Editing an antibody Fv against the bacterial ATP synthase epsilon chain

This site on the bacterial ATP synthase epsilon chain posed a problem of mixed chemistry. Its strands offered aliphatic side chains among lysines and an aspartate, a loop set a proline beside an asparagine, and its helices carried arginines and other charged groups. A binder had to cover the nonpolar patches while finding partners for any polar groups it took out of water.

Target sequence: MAHFSVDVLTPNKVLATNIQAESLLIPTSSGQINILRDHTHLVTKLEIGPLTIFGGPDEPDRSFVVTKGICKVMKHKVVILTHVGNESSNIDVDRAKASLDNAQNVLKTENLSPYEFEEATHKVERARLRIHLGETYKGKIK

Starting Fv: VH: EVQLQESGTELVKPGASVKISCKASGYTSTRFITHWVKQRPEQGLEWIGYIISYIGFIKYNEKFKVKATLTADQSSSTAYMQLNSLTSEDSAVYFCKRLDISKGLFPYWGQGTTLTVSS VL: DIELTQSPSSLSASLGGKVTITCKASQDIIGELGWYQHKPGKGPRLLIHYSDTLVPGIPSRFRGSGSGRDYSFSISNLEGGDIATYYCLQVLDGETFGGGTKLEIK

Modelled complex:
């Protein structure tokens, strides 16, 4: 079966490149959407969430935490550009737990502006996702 | 080791434009991200923006959105920054920082281009 | 806007010694911080990414640590080649550089 290639990037770091994929599940404002090899040109926005690359029978599946960014679909290639992200195998779960505690403490303080509340809420969401994906990966290795 | 080669030192008049280049030495992929950074002693380092060569995506720091125009030539592995309507405030060292998608996981920097805008 | 406060602004140390540089962010940056070495006439070089992870090829005598808002960077067994200015850089939201630390070795 023919594959398309996926690059997963931040502006400062290659998270993965030339991943052979049969399909790709990406987080958008409309929920998770599935990208298949027969897609034509498409640009869509990414939201905070899991990104899963399905390699099919001969390639491993891979998962990432992504934040806001873009997904650009081209004929045989998809480029994921996220502001911040990690592959599940590279997540520092202890740091993610510390960030969760910090963001939850911010949410407990009085007099948060709407901006500060939204920012802290996004930090909680991101940290919880990192903990989940990082611990799930560790479970597969054991 | 791959190195970035930036344009040499530039001396220009106020009101003019200048185009600074950033090219990897040796063989490198046509897929790259190039950032530009301005350095002045009193103002430290300021991020200008980045361009992704193979998807046509450009992100600017809002402060530089009018001042700078980023372009890339994918086939020559070269990124460019044009600075418009030059003033003495634009006198600085300009670095490029580059992430080669097929060659490495992390960015590396050029040596800097010194731009002097004569008063 | 995320601000980074890097200290000290300069250091002097002996060959074979150890130095530590700190970088404090105005908000939690979840480890999205790098440490750079900059020598005159050359471009900056990334030593550490994600606050504590060495770039391949960088000696383990360079170390990073920290979380939340508070980060540190150390160099052990100082060599003459370590004379440089060192910067922290956050990459969580835009990019912000620390003020730099000039290291001299006596």
């Amino acid at each position: 079966m023919a594959h398309f290639s996926v690059d997963v990037l931040t502006p400062n770091k290659v998270l993965a490149t030339n991943i052979q994929a049969e399909s790709l599940l990406i987080p958008t404002s409309s929920g998770q959407i599935n990208i298949l090899r027969d897609h034509t040109h498409l640009v869509t926005k990414l939201e905070i969430g899991p990104l899963t690359i399905f390699g099919g029978p001969d390639e491993p599946d891979r998962s990432f935490v992504v934040t806001k960014g873009i997904c650009k679909v081209m004929k045989h290639k998809v480029v994921i550009l996220t502001h911040v992200g990690n592959e599940s195998s590279n997540i520092d779960v202890d740091r993610a737990k510390a960030s969760l505690d910090n963001a939850q403490n911010v949410l407990k303080t009085e007099n948060l502006s709407p901006y500060e509340f939204e920012e802290a809420t996004h930090k909680v969401e991101r940290a919880r996702l990192r903990i989940h994906l990082g611990e799930t990966y560790k479970g597969k290795i054991k | 080791e791959v190195q970035l080669q930036e344009s040499g030192t530039e001396l220009v008049k106020p009101g003019a434009s200048v185009k600074i280049s950033c090219k990897a030495s040796g063989y490198t992929s046509t897929r790259f991200i190039t950032h530009w950074v301005k350095q002045r002693p009193e103002q430290g380092l300021e991020w200008i923006g980045y361009i992704i060569s193979y998807i046509g995506f450009i992100k600017y720091n809002e402060k530089f959105k009018v001042k700078a125009t980023l372009t890339a030539d994918q086939s020559s592995s070269t990124a460019y920054m044009q600075l418009n309507s030059l003033t003495s405030e634009d006198s600085a060292v300009y670095f490029c920082k580059r992430l080669d998608i097929s060659k490495g996981l992390f960015p590396y920097w050029g040596q800097g281009t010194t731009l002097t805008v004569s008063s | 806007d995320i601000e980074l406060t890097q200290s000290p602004s300069s250091l002097s140390a002996s060959l074979g010694g150890k130095v530590t540089i700190t970088c404090k962010a105005s908000q939690d940056i979840i480890g999205e911080l790098g440490w750079y070495q900059h020598k005159p006439g050359k471009g900056p070089r990334l030593l550490i990414h994600y606050s504590d992870t060495l770039v391949p090829g960088i000696p383990s005598r360079f170390r990073g640590s920290g979380s939340g808002r508070d980060y540190s960077f150390s160099i052990s067994n100082l060599e003459g080649g370590d004379i440089a200015t060192y910067y922290c850089l956050q990459v969580l939201d835009g990019e912000t550089f620390g003020g730099g630390t000039k290291l001299e070795i006596k």

All structures and outcomes here were computed by a model, and none was confirmed by experiment. Binder residues carry H: for the heavy chain or L: for the light chain, target residues have no prefix, and numbering is sequential along each chain. Each trial was made on the template, meaning the best design up to that point.

In the starting complex, the heavy chain covered the strands and the loop. H:Ile33, H:His35 and H:Tyr50 gathered around Pro11, CDR-H2 lay across Ile70, Lys72, Val79 and Leu81, and CDR-H3 followed the stretch from Leu9 to Val14. The light chain reached the helices at Arg95, Lys123 and Arg126.

1. L:I30V in CDR-L1 and L:Y50H in CDR-L2 together left predicted binding about the same, and neither was kept. L:Ile30 had rested against Arg126, while L:Tyr50 had lain against Arg95 and hydrogen-bonded to it through the backbone. Both smaller replacements only grazed those arginines. L:Asp28 meanwhile gained packing and a salt bridge with Lys123, which may have offset the losses.

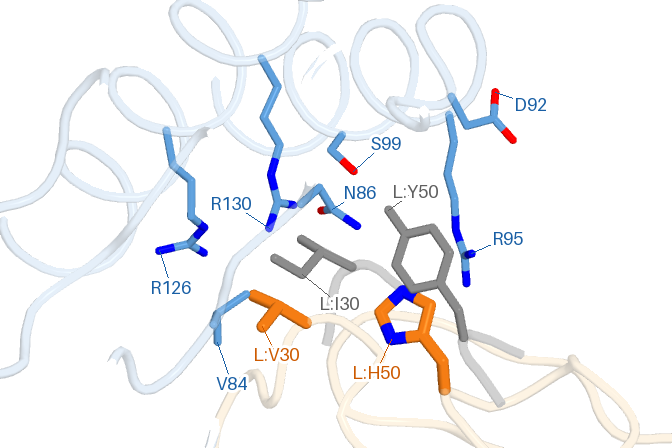
L:I30V and L:Y50H near Val84, Arg95, Arg126 and Arg130, with old side chains in gray, new ones in orange and target residues in blue. Throughout, dashed lines are the polar contacts of just the one model drawn; the text counts only contacts that most of the models share.

2. H:I33V in CDR-H1 was predicted to weaken binding, so the template stood. The isoleucine had sat against the ring of Pro11, whereas valine, shorter by one carbon, hardly reached it. With no other contact changing, the cost probably came from looser nonpolar packing around the proline.

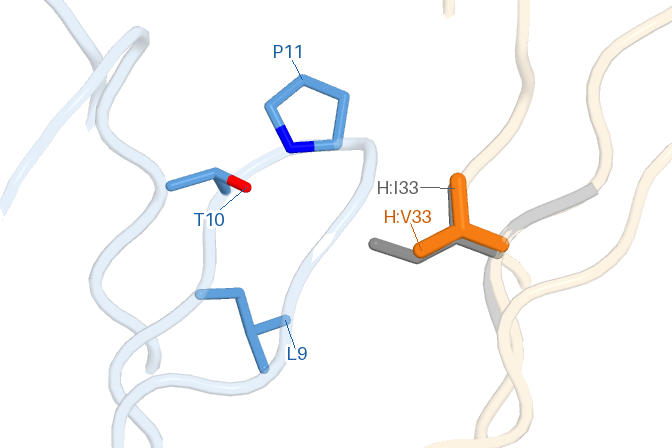
H:I33V beside Leu9, Thr10 and Pro11.

3. With H:Y54H in CDR-H2 and H:L99Y in CDR-H3, computed binding went down sharply, and the pair was discarded. H:Tyr54 had hydrogen-bonded to Asp7 and covered Val79, and H:Leu99 had fitted along Asn12, Lys13 and Val14. The variant could not be placed reliably on the target, so its contacts were unknown. Histidine may have fallen short of Asp7, or tyrosine may have crowded the loop, but the two effects could not be separated.

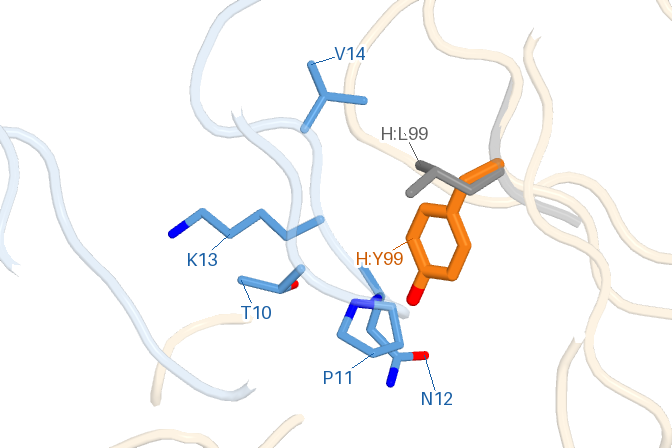
H:L99Y near Asn12, Lys13 and Val14, with the variant laid onto the template's pose.

4. H:L99Q in CDR-H3 and L:L92M in CDR-L3 were predicted to destabilize the complex greatly and were dropped. Glutamine held on to Val14 but gave up the leucine's packing against Asn12 and Lys13, and H:Leu105 lost its backbone hydrogen bond and packing with Val14. The methionine made fuller contact with Val84, and L:Val91 met Asn12. A polar amide was plausibly a poor substitute for the snug H:Leu99, although that edit was never tested alone.

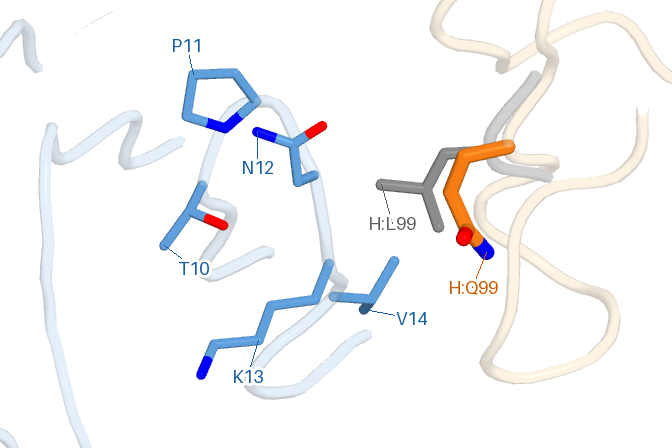
H:L99Q alongside the target from Thr10 to Val14.

5. Predicted binding was much weaker with H:D100Y in CDR-H3, and the aspartate stayed. It had only brushed Val14, yet the tyrosine variant had no dependable docked structure. Direct contacts did not explain this. The aspartate may have helped to shape CDR-H3, or the ring may have had no room.

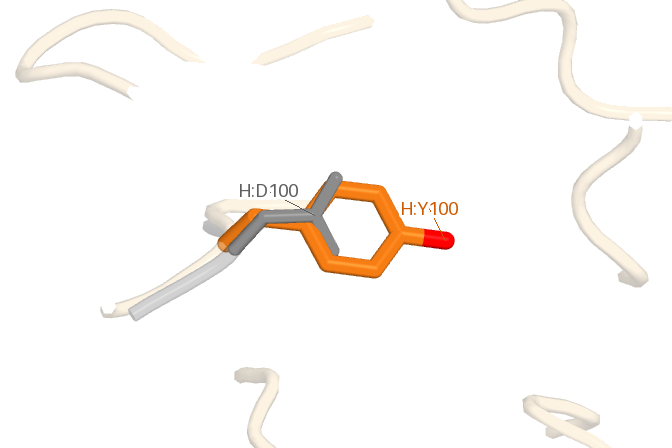
H:D100Y, with no target residue close enough to be drawn.

6. H:I55F in CDR-H2 made little difference to computed binding and was not adopted. Isoleucine had contacted Lys72 and Val79, with a backbone hydrogen bond to Lys72, while phenylalanine lay on Ile70, Lys72 and Leu81. Its neighbour H:Phe57 lost Ile70 and Leu81, so one ring seemed to take over the other's job. H:Tyr54 also lost its bond to Asp7, a loss perhaps balanced by new contacts from H:Ile101 to Asp7, L:Tyr50 to Asn86 and L:Gly66 to Arg95.

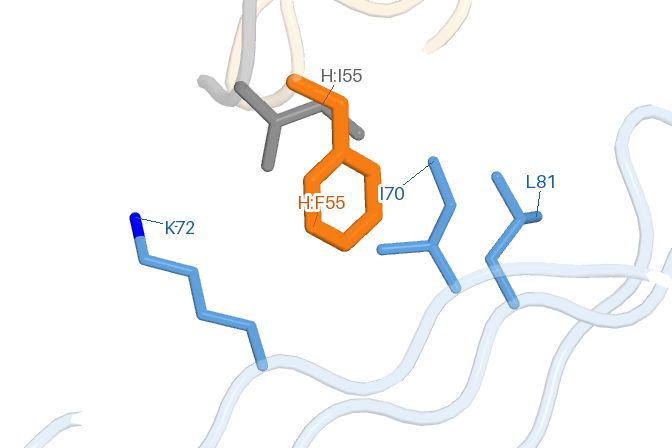
H:I55F with Ile70, Lys72 and Leu81, the old binder laid onto the new pose.

7. L:L92Y and L:E95D, both in CDR-L3, were predicted to strengthen binding, and this variant became the template. Where L:Leu92 had merely skimmed Val84, the longer tyrosine reached a helix and leaned on Lys123. L:Asp95 preserved the glutamate's hydrogen bond to Asn12, L:Val91 came against that same asparagine, and L:Asp52 no longer sat near the like-charged Asp92. An aromatic ring suits the aliphatic stem of a lysine, and a shorter acid has less freedom to lose on binding, so either edit or both could have contributed.

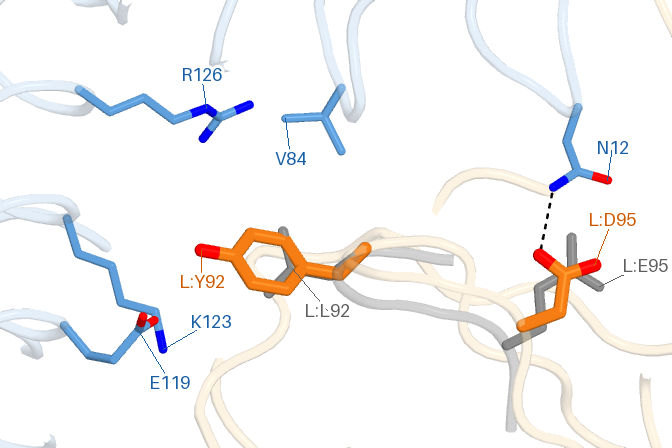
L:L92Y and L:E95D with Asn12, Val84, Glu119, Lys123 and Arg126.

8. After H:G104D in CDR-H3, computed binding held roughly level, and the template kept its glycine. Both residues made only glancing contact with Val14. The added carboxylate presumably stayed in solvent, where it neither found a partner nor got in the way.

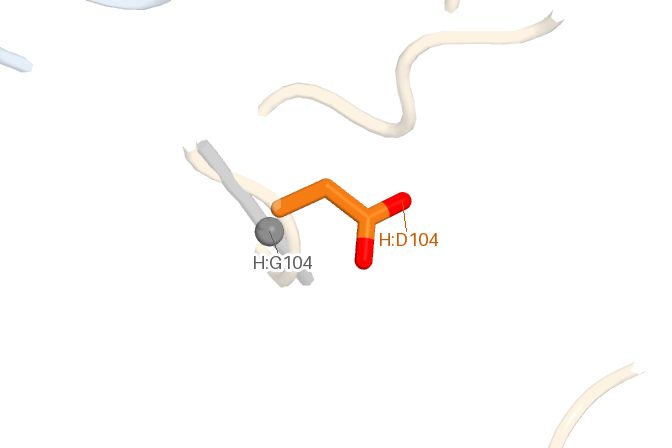
H:G104D, with no target residue near enough to appear.

9. H:L105P, also in CDR-H3, was predicted to leave binding essentially unchanged and was not carried forward. The main-chain hydrogen bond with Val14 survived. Since proline has no amide hydrogen, the binder presumably supplied the carbonyl, which any residue can do. Elsewhere, H:Pro107 lost its contact with Asn12 and L:Asp52 again lay near Asp92, at no evident net cost.

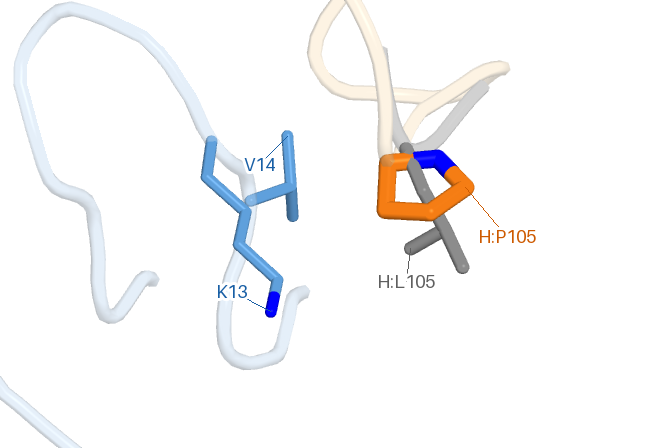
H:L105P next to Lys13 and Val14.

10. L:D95Y in CDR-L3 was predicted to weaken binding severely, so L:Asp95 remained. Tyrosine still hydrogen-bonded to Asn12, but L:Asp28 lost its backbone bond to Lys123, and Arg95 lost both the packing of L:Tyr50 and a hydrogen bond from L:Ser51. Fitting a bulky ring beside Asn12 probably shifted the light chain on the helices. Preserving the local hydrogen bond was evidently not enough.

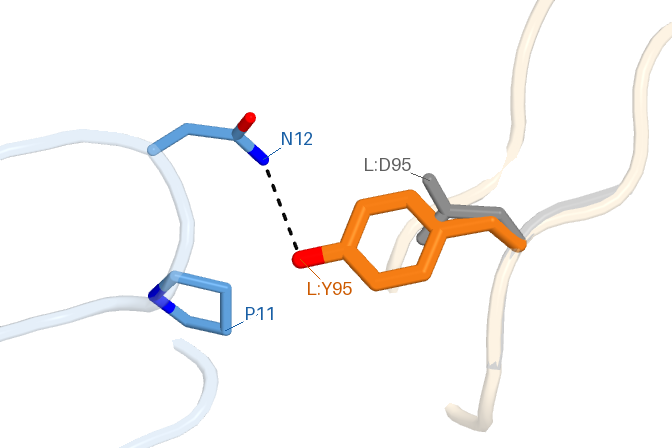
L:D95Y near Pro11 and Asn12, with the old binder laid onto the new pose.

11. Combining H:I33V in CDR-H1 with H:Y50T in CDR-H2 sent computed binding far down, and the template was unchanged. Both original side chains had pressed against Pro11, and with both shortened no trustworthy binding mode emerged. H:I33V alone had done less harm in trial 2, which suggested that removing the tyrosine ring added to the damage. Aromatic faces generally stack well against proline, and threonine offers no such surface.

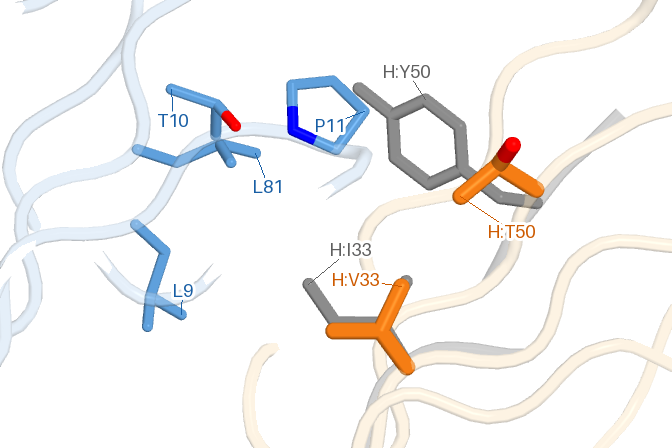
H:I33V and H:Y50T with Leu9, Thr10, Pro11 and Leu81.

12. Predicted binding was about as strong with H:F57I in CDR-H2 as without it, and the phenylalanine was retained. Isoleucine covered the same Ile70 and Leu81, although H:Pro107 slipped off Asn12. This patch appeared to accept an aliphatic side chain as readily as an aromatic one.

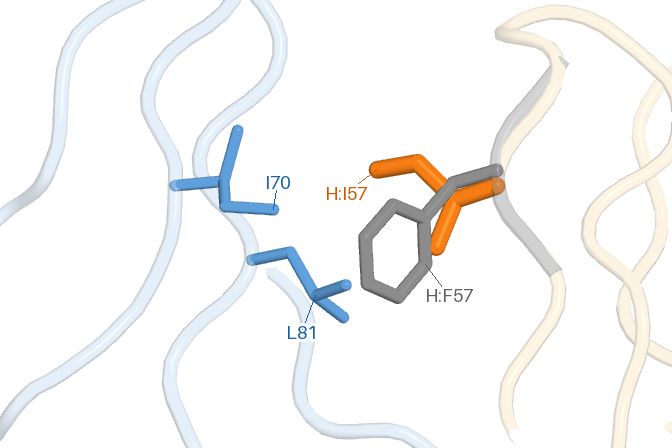
H:F57I beside Ile70 and Leu81.

13. H:L105T in CDR-H3 and L:Y50W in CDR-L2 were predicted neither to stabilize nor to destabilize the complex appreciably, and were set aside. Threonine lost the main-chain bond with Val14 and made only faint contacts. Tryptophan lay against Lys13, giving up the tyrosine's contacts with Arg95 and its hydrogen bond to Arg130. L:Glu32 gained a salt bridge to Lys13, while H:Pro107 left Asn12 and L:Gln27 lost its bond to Lys123. The gains around Lys13 may have balanced these losses.

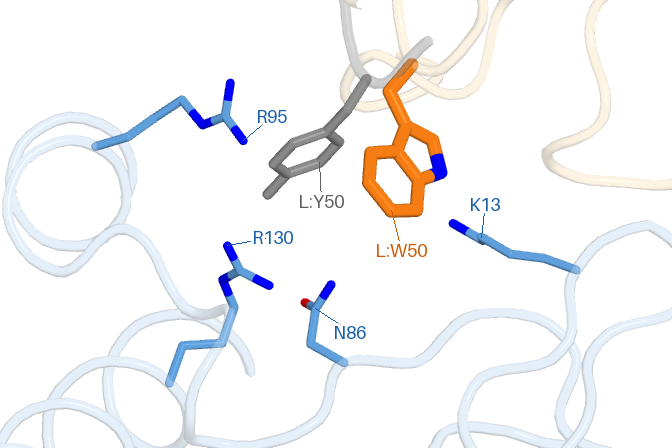
L:Y50W among Lys13, Asn86, Arg95 and Arg130.

14. H:H35Y in CDR-H1 made predicted binding far weaker and was rejected. Histidine had both touched Pro11 and hydrogen-bonded to its backbone. The tyrosine variant could not be docked with any certainty. Most likely the longer ring did not fit where the imidazole had met the proline's carbonyl.

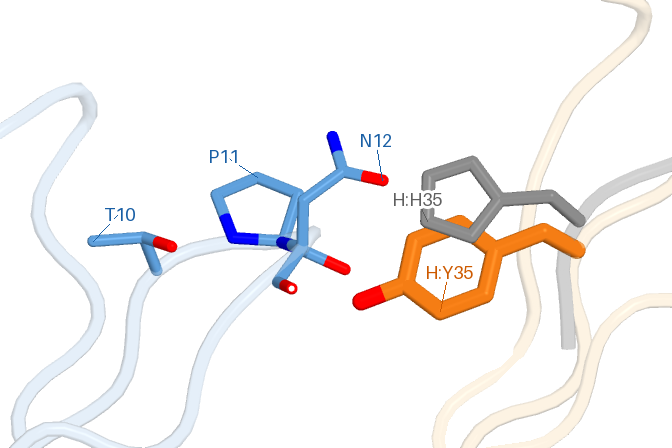
H:H35Y near Thr10, Pro11 and Asn12, with the variant superposed on the template's pose.

15. Computed binding dropped steeply with H:Y54K in CDR-H2, and the tyrosine stayed. It had hydrogen-bonded to Asp7 while lying against Lys77 and Val79, and without it the placement of the Fv was uncertain. Lysine could in principle have paired with Asp7, but it lacked a flat face and would have brought positive charge near Lys77. The result with histidine in trial 3 also fitted a need for tyrosine's reach and ring, though a second edit clouded that case.

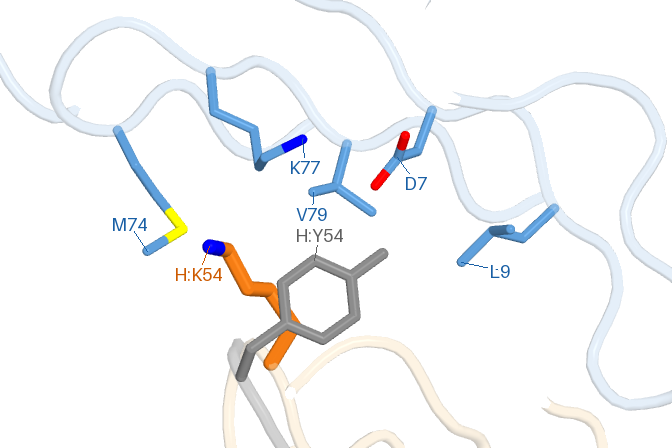
H:Y54K near Asp7, Lys77 and Val79, with the variant laid onto the template's pose.

16. L:Y50N in CDR-L2 with L:D93E in CDR-L3 left computed binding close to that of the template, which was kept. Asparagine retained the backbone bond to Arg95 but lost the packing there and the bond to Arg130. L:Asp93 had scarcely met His83, and the longer glutamate came near the like-charged Glu119. These contacts did not explain the lack of a penalty, but together with trials 1 and 13 the result suggested that the L:Tyr50 side chain mattered little.

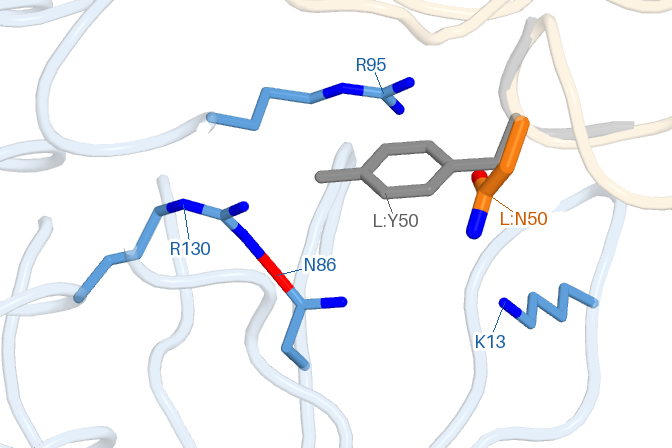
L:Y50N with Lys13, Asn86, Arg95 and Arg130.

17. L:I30D in CDR-L1 was predicted to stabilize the complex and was taken into the template. Aspartate kept the isoleucine's packing against Arg126 and added salt bridges to both Arg126 and Arg130. Nearby, L:Asp28 moved its backbone hydrogen bond from Lys123 to Glu119, packed against that glutamate and formed a salt bridge with Lys123, which lost its contacts with L:Gln27 and L:Tyr92. Charge pairing with the arginines was the likeliest source of the gain, since the L:Asp28 salt bridge had also appeared with valine here in trial 1, without net benefit.

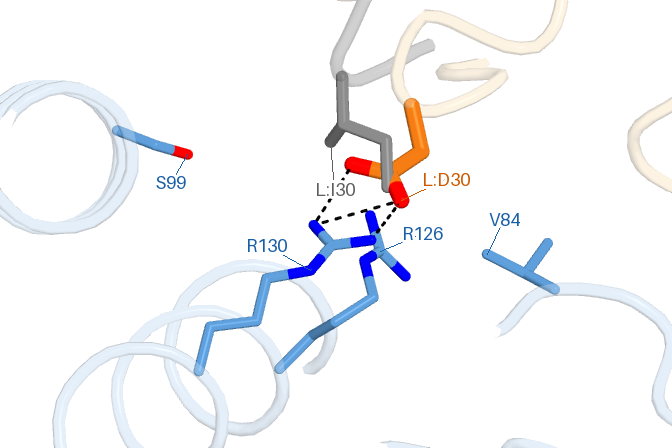
L:I30D with Val84, Ser99, Arg126 and Arg130.

The best design overall came from trial 17 and carried L:I30D, L:L92Y and L:E95D on an unchanged heavy chain. Its predicted binding was far stronger than that of the starting Fv, and its interface was modelled with confidence.

Final Fv: VH: EVQLQESGTELVKPGASVKISCKASGYTSTRFITHWVKQRPEQGLEWIGYIISYIGFIKYNEKFKVKATLTADQSSSTAYMQLNSLTSEDSAVYFCKRLDISKGLFPYWGQGTTLTVSS VL: DIELTQSPSSLSASLGGKVTITCKASQDIDGELGWYQHKPGKGPRLLIHYSDTLVPGIPSRFRGSGSGRDYSFSISNLEGGDIATYYCLQVYDGDTFGGGTKLEIK

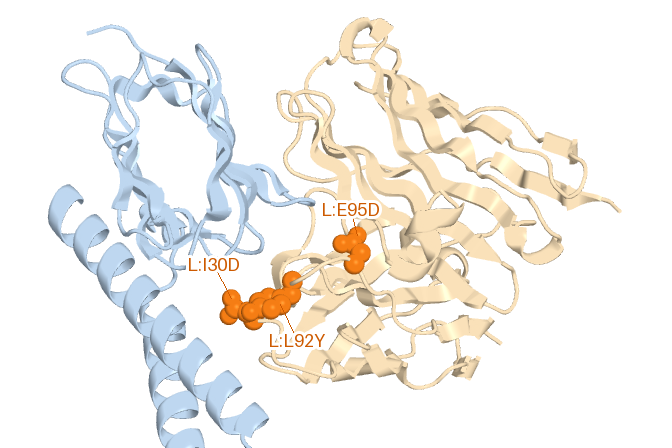
The whole final complex, with the target in pale blue, the binder in pale orange and the side chains that differ from the start as orange spheres.

The predictions favored a binder that fitted closely around Pro11 and Asn12. That meant H:Ile33, H:His35 and the ring of H:Tyr50 against the proline, probably a leucine at H:99, and hydrogen bonds to Asn12 from H:Lys97 and an acid such as L:Asp95. On the strands they favored H:Tyr54 bridging Asp7 and Val79, with nonpolar side chains, aliphatic or aromatic, at H:55 and H:57. On the helices they favored acids facing the basic residues, most clearly L:Asp30 at Arg126 and Arg130, accompanied by L:Asp28 at Lys123 and L:Asp52 at Arg95. L:Tyr92, which ended up against Val84 and hydrogen-bonded to Arg126, was favored as a pair with L:Asp95. Positions L:50, H:104 and H:105 tolerated the changes tried. The edits to avoid, by these predictions, were those that shortened the side chains around Pro11, put lysine at H:54, or introduced tyrosine at H:35, H:100 or L:95.